The target is an alkylhydroperoxidase AhpD family core domain-containing protein from Alphaproteobacteria.

Target sequence: MRTLLASAGLALLLALATEPSVSAQEAPEWMKQTLPDQALKPHWDEQLAVMNPKGALDGKTKHLIGLAVAAQIPCAYCVYGHTKLAKAAGATDAQIKEAIATAALVRFNSTMLQGSDGGRDADSVFTLK

Starting minibinder sequence: SAAELVRNQLRVLDEMRDDALRIIERHPDKVGMTPEELRAKFEEHRREILENGDDSEYLMMGPDNTVVLDIMKRANRQ

A model of the two together, with the target as the first chain:
């Protein structure tokens, strides 16, 4: 009886000790409060899949891309978040500045290309004629 | 390295905690979270960083995705 109870008690303690960190898998509160109930899990699962730093792009690269996009929307929440997570992944201040500068260059070039009479020439580049 | 990544995460965690505390100070009636509650949430995240060592899930679920953005959004409510 004591040996069986000790064995069962050890197995229970080991099971509790090996449980994963469930809170790390849970969607943030702002998502829970803003998304339709049925959309929360699929959206969070997609977030985890796309932002997995072990994918084709590492976490630093993903967050620098996210920062450049966020600066263009603009989204102050997204700029804060992507900047912090890029730094947590090892991004330097110089890399942060270059991500933003790249977004700004695209904006500048877009303005010049779309705003000039050269828009006719840009259309010819994308036509098969 | 894993060790360098953990150090970066802990440093950024401290920065985010301090940012959130400043927001609570500026908007105490809108946020609805005490400094003590905030510190407890960040201590839980610190424990997760130290326990996992591996950055993949934590980088996706860092304090800015769960706590600081929640606090910023509450502070911005009309």
């Amino acid at each position: 009886m004591r040996t069986l109870l000790a064995s069962a008690g050890l197995a229970l303690l080991l099971a509790l000790a090996t449980e994963p960190s469930v809170s790390a898998q849970e969607a943030p509160e702002w998502m829970k409060q803003t998304l339709p109930d049925q959309a929360l899990k699929p959206h969070w699962d997609e977030q985890l899949a796309v932002m997995n730093p072990k994918g084709a792009l590492d976490g630093k690269t993903k967050h620098l891309i996210g920062l450049a996009v966020a600066a263009q929307i603009p989204c102050a929440y997204c700029v804060y978040g992507h900047t912090k997570l890029a730094k947590a992944a090892g991004a330097t201040d110089a890399q942060i500045k270059e991500a933003i500068a790249t977004a700004a260059l695209v904006r500048f070039n877009s303005t010049m290309l779309q705003g000039s009479d050269g828009g006719r020439d840009a259309d010819s580049v994308f036509t098969l004629k | 390295s894993a060790a360098e990544l953990v150090r970066n995460q802990l440093r950024v965690l401290d920065e985010m905690r301090d940012d959130a505390l400043r927001i609570i100070e500026r908007h105490p009636d809108k946020v609805g979270m005490t400094p003590e509650e905030l510190r407890a949430k960040f201590e839980e995240h610190r424990r997760e960083i130290l326990e996992n060592g591996d950055d993949s899930e934590y980088l996706m679920m860092g304090p800015d995705n769960t706590v600081v953005l929640d606090i910023m959004k509450r502070a911005n409510r009309q």

All structures and binding effects here are computed, not measured, and may be mistaken.

Trial 1 makes the replacement E48Q in the starting binder, our first reference. E48, on helix 2, hydrogen-bonds to target S23. Predicted affinity is essentially unchanged, so the reference stays. Q48 bonds to the backbone of target S21 instead, and binder Y58 meets target V22. One polar contact seems to substitute for another.

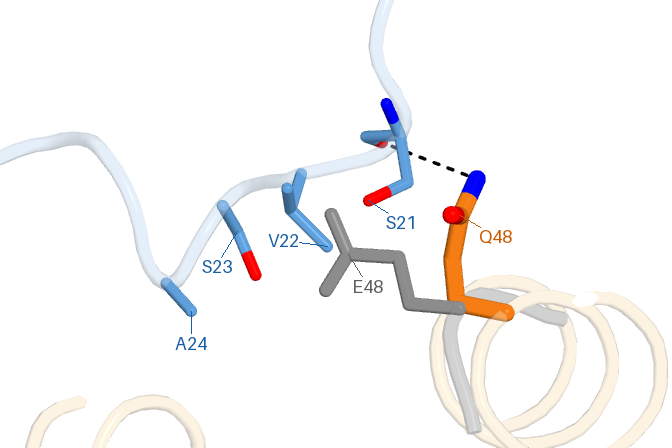
E48Q beside target S21, V22 and S23, with the old side chain gray, the new one orange and target residues blue. Here and below, any dashes link polar atoms that lie close in one sampled model; the discussion ignores those that don't recur across predictions.

Trial 2 tests T66E on helix 3, where the threonine rests against target P28. The variant is predicted to bind far more weakly and is dropped. It cannot be placed reliably on the target, so no contacts explain the result. A charge may be unwelcome beside the nonpolar proline ring.

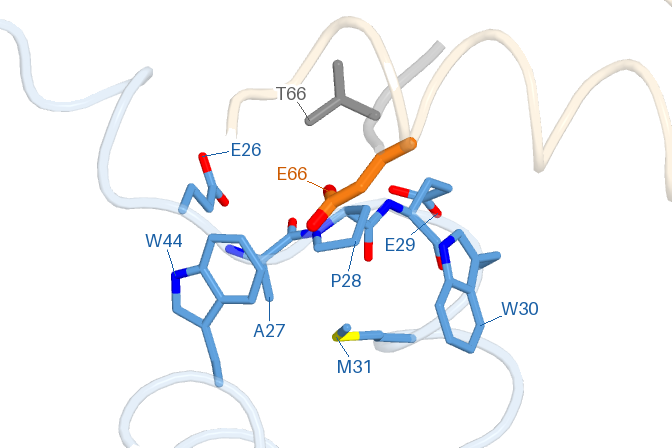
T66E, overlaid on the reference pose, near target P28, E29, W30 and W44.

Trial 3 combines G62A+P63R+L69M+K73W on helix 3. G62 and P63 have no stable target partner, while L69 and K73 both lie against target Y77. The result is a large predicted gain, and this design becomes the reference. The binder shifts: A62 and R63 meet target Q25, M69 stays on target Y77, and W73 spreads across target W30, Q33, T34 and Y77. The broad indole ring plausibly covers this patch better than a slender lysine, though this trial alone cannot divide the credit.

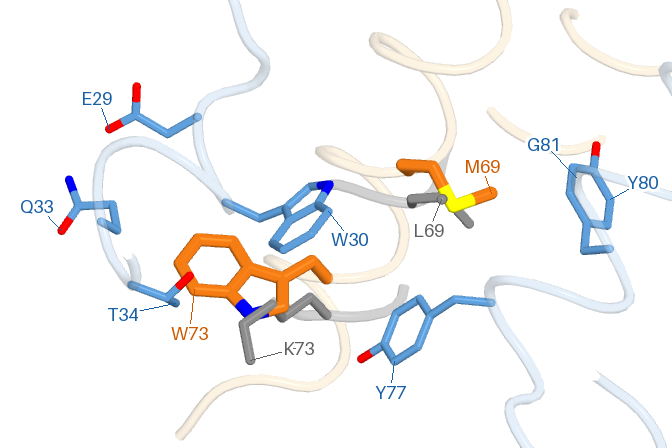
K73W and L69M with target W30, Q33, T34, Y77 and Y80.

In trial 4, R63V replaces the arginine that leans on target Q25. This is expected to reduce affinity, and R63 is kept. Valine makes no lasting target contact, and binder N8 loses a hydrogen bond to the backbone of target K87. Valine may be too short to reach the target, and its branching is also less suited to a helix.

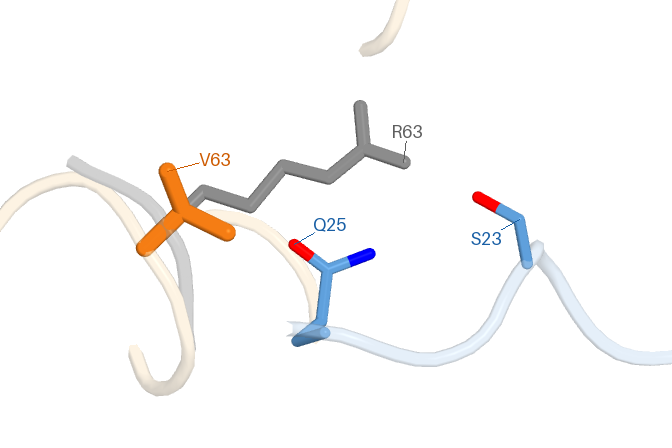
R63V near target S23 and Q25.

Trial 5 turns to helix 1 with V12K. The valine nestles against target K84, K87 and A88. Binding is predicted to be weaker, so valine stays. K12 still touches target K87 and A88 but no longer K84. A likely cost is placing a positive charge beside two target lysines, whose hydrocarbon stems a valine can touch without repulsion.

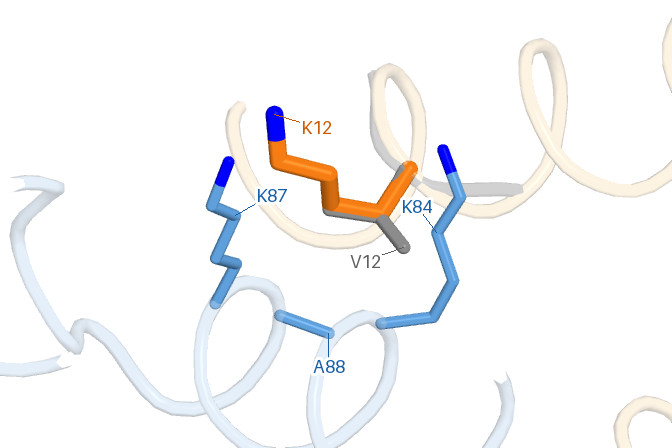
V12K among target K84, K87 and A88.

Trial 6 makes W73Y, changing the ring that covers target W30, Q33, T34 and Y77. The variant is predicted to bind about as tightly, and the reference keeps tryptophan. Y73 retains only target W30 and T34, but binder R74 gains a salt bridge to target E29, and binder N76 a hydrogen bond to target Y77. These may compensate for the smaller ring, even though binder D70 now sits near the like charge of target E29.

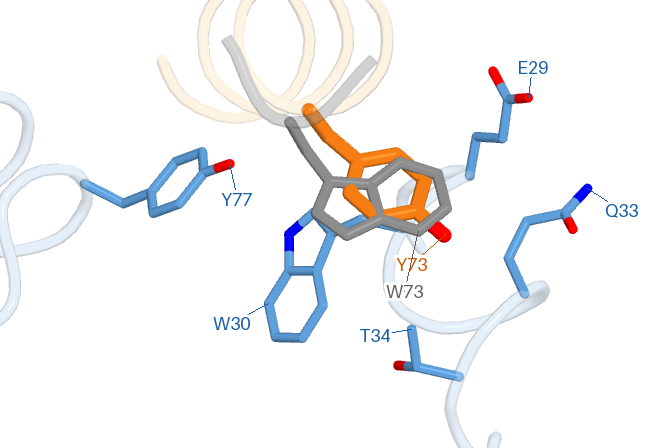
W73Y with target E29, W30, Q33, T34 and Y77.

Trial 7 tries W73L at the same tryptophan, with the same target neighbors. The outcome is a predicted loss, and leucine is not adopted. L73 reaches only target W30. Binder N76 again bonds to target Y77, but binder N8, M60 and D70 each lose a contact. Set beside tyrosine, this suggests that a flat aromatic face matters more than hydrophobicity alone.

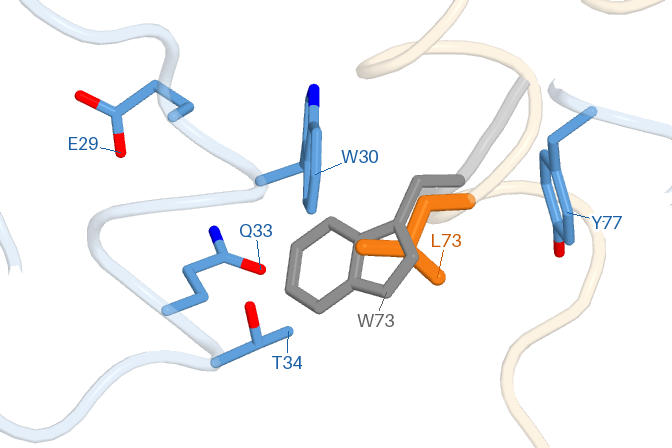
W73L beside target W30, Q33, T34 and Y77.

Trial 8 introduces T66P at the threonine that touches target P28. The replacement is expected to enhance affinity and joins those from trial 3 in a new reference. P66 touches the same target residue, so no new partner explains the gain. Two proline rings may fit together snugly, or the stiffer backbone may hold a useful local shape, even though proline often disrupts helices.

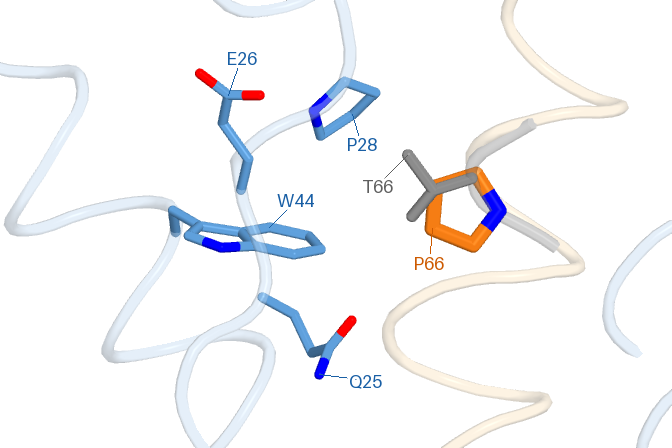
T66P near target Q25, E26, P28 and W44.

Trial 9 applies Q9K+M60T+R63L+P66N. In the reference, Q9 and M60 contact target A88, R63 now only grazes target Q25, and P66 sits on target P28. A large predicted loss follows, and the set is discarded. The pose moves, leaving K9, T60 and N66 with glancing contacts and L63 with no steady one. Binder N8 also loses its bonds to the backbone of target K87 and A88. Weaker nonpolar packing at positions 60 and 66 could contribute, but neither change is isolated.

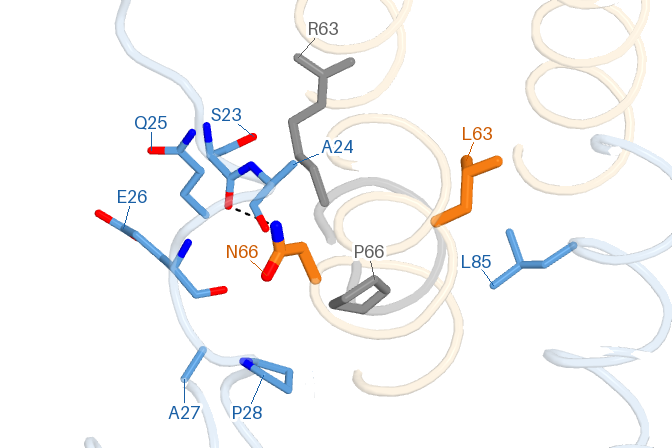
P66N and R63L along target S23 to P28.

Trial 10 brings in V12Y+M16F+M60V+A62Y. V12 touches target K84, K87 and A88, while M16, M60 and A62 meet target K84, A88 and Q25, respectively. This design is predicted to bind much more weakly and is set aside. Yet Y12 keeps its partners, F16 adds target Y80 and L85, and Y62 adds target W44, Q47 and L48. Meanwhile V60 only brushes target L85, and binder Y58 leaves target N52 and P53. The bulky rings may disturb neighboring packing, a reminder that added contacts need not mean a better fit.

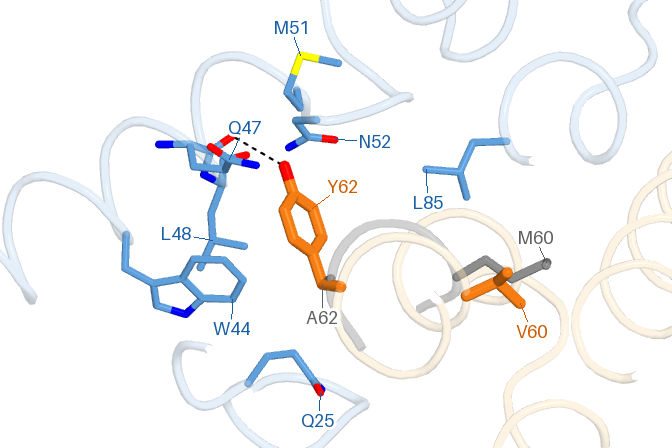
A62Y and M60V with target Q25, W44, Q47, L48 and L85.

Trial 11 tests N8S+Y58Q+M61Q+A62S. N8 bonds to the backbone of target K87 and A88, and Y58 lies on target V22, N52 and P53. M61 fits against target L48, M51 and L85, and A62 against target Q25. Together the replacements are expected to reduce affinity, so none is kept. Both serines make only faint contact, and Q58 retains just target P53. Q61 gains hydrogen bonds to target H63 and the M51 backbone, but these may not repay the cost of taking an amide out of water into a largely nonpolar site.

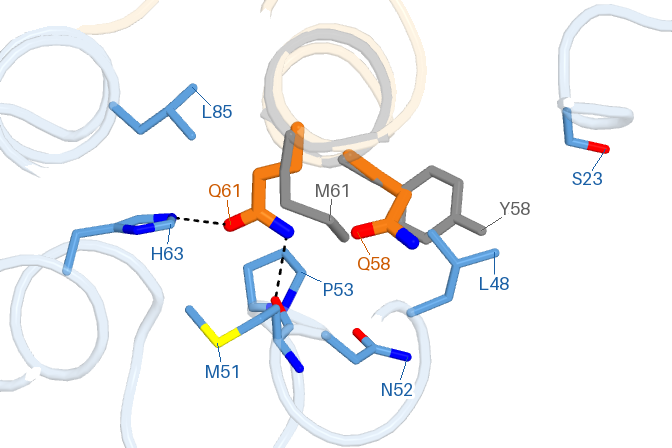
M61Q and Y58Q among target L48, M51, N52, P53, H63 and L85.

Trial 12, W73K, puts the starting lysine in place of the ring spanning target W30, Q33, T34 and Y77. It gives a predicted loss, and the reference stands. K73 touches target W30 and Y77 but misses Q33 and T34, while binder M69 trades target W30 for Y80. Because it comes alone, this reversal supports the idea that tryptophan supplies part of the gain in trial 3.

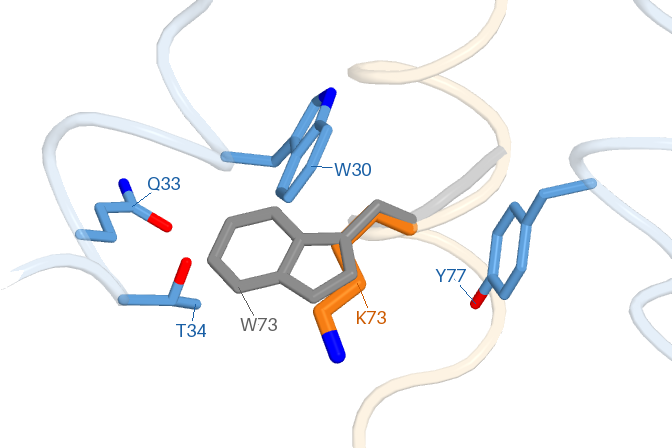
W73K next to target W30, Q33, T34 and Y77.

Trial 13 combines R11E+P66E+M69L+W73L. R11 has no regular target contact, P66 meets target P28, and M69 and W73 share target W30 and Y77, with W73 also reaching target Q33 and T34. Predicted affinity falls sharply, and the reference is unchanged. Although E66 hydrogen-bonds to target W30 and Q47, both leucines touch only target Y77, and binder N8 loses its backbone bonds. The result agrees with the separate predicted losses for E66 and L73 in trials 2 and 7, without showing which matters more.

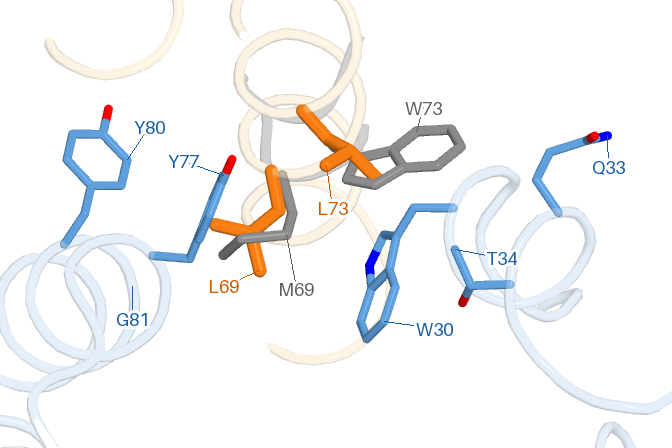
W73L and M69L with target W30, Q33, T34, Y77 and Y80.

Trial 14 makes D19L on helix 1. The aspartate touches and hydrogen-bonds to target Y80 and forms a salt bridge with target K84. This replacement is expected to reduce affinity greatly, so D19 remains. Leucine still touches target Y80 but can make neither polar interaction. Along the helix, binder M16 leaves target K84 and binder N8 loses its backbone bonds, suggesting that the aspartate helps hold all of helix 1 in position.

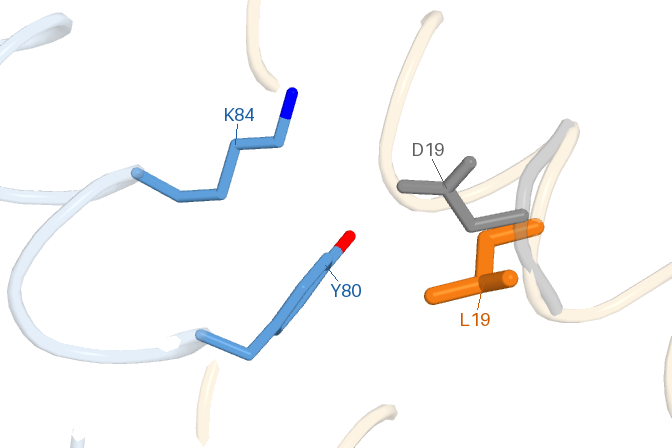
D19L beside target Y80 and K84.

Trial 15 introduces L5W+M16Q+M72W+W73T. L5 touches target A89, M16 meets target K84, M72 lies on target Y77 and Y80, and W73 covers target W30, Q33, T34 and Y77. The variant is predicted to bind far more weakly and is not carried forward. No dependable bound arrangement emerges, so the cause is uncertain. Losing the ring at position 73 and crowding from the new tryptophans are both possibilities.

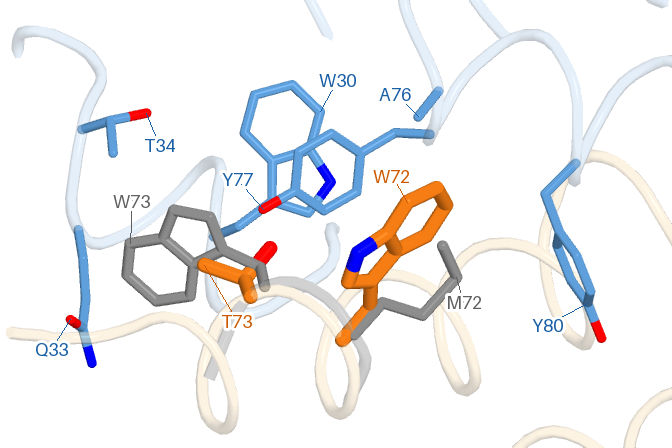
M72W and W73T, overlaid on the reference pose, near target W30, T34, Y77 and Y80.

Trial 16 applies R63N+N65Y+M69F+R74N. R63 and R74 lightly brush target Q25 and E29, respectively, N65 rests on target L85, and M69 contacts target W30 and Y77. The predicted loss is large, and the reference holds. N63 bonds to the backbone of target Q25, Y65 adds target G81, and N74 grazes target Q33. However, F69 misses target W30, and binder A62 and W73 lose target Q25 and Q33, respectively. Rigid rings at positions 65 and 69 may keep helix 3 from settling, though neither is tested alone.

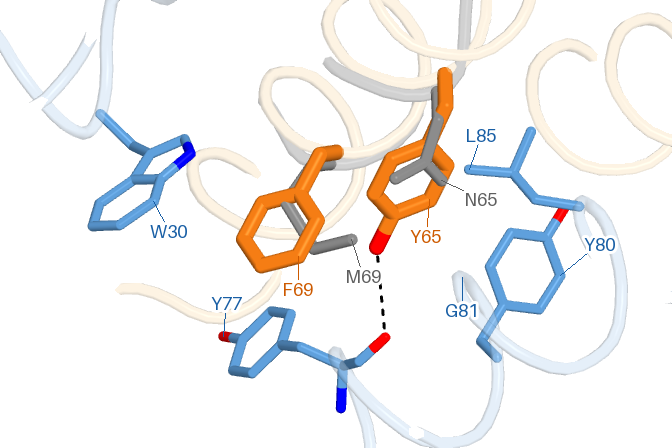
M69F and N65Y with target W30, Y77, Y80, G81 and L85.

The best design overall is the reference from trial 8, carrying G62A+P63R+T66P+L69M+K73W. It is predicted to bind far more tightly than the start, and its interface is modelled with confidence.

Final sequence: SAAELVRNQLRVLDEMRDDALRIIERHPDKVGMTPEELRAKFEEHRREILENGDDSEYLMMARDNPVVMDIMWRANRQ

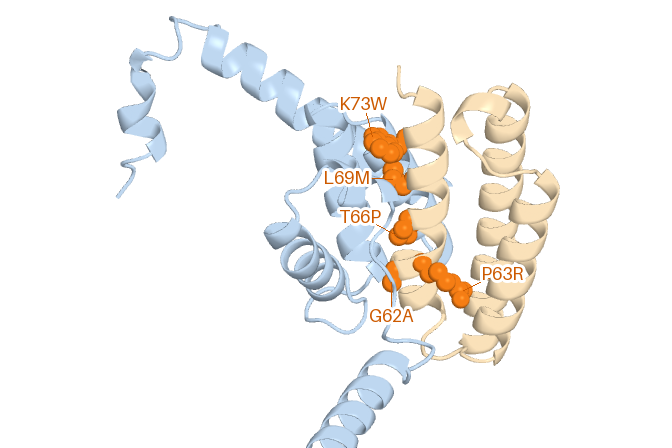
The final complex, with the target pale blue, the binder pale orange and the side chains that differ from the start as orange spheres.

For this target, the predictions favor a binder that engages through two helices. On helix 1, they favor an acidic side chain at position 19 for target Y80 and K84, and a compact nonpolar one at 12 beside target K84, K87 and A88. Binder E15 adds a salt bridge to target K84, and binder N8 bonds to the target backbone, though neither is tested alone.

On helix 3, they favor an aromatic ring at 73, tryptophan or tyrosine, against target W30 and T34. They also favor proline at 66 against target P28, and arginine over valine at 63 near target Q25. Binder Y58, the small A62 and the flexible methionines at 60, 61, 69 and 72 fill out the interface, with support only from contacts and combined replacements.

The predictions argue against lysine at 12, leucine at 19, glutamate at 66 and nonaromatic side chains at 73. They also discourage adding several bulky rings at once, or trading established nonpolar packing for new hydrogen bonds.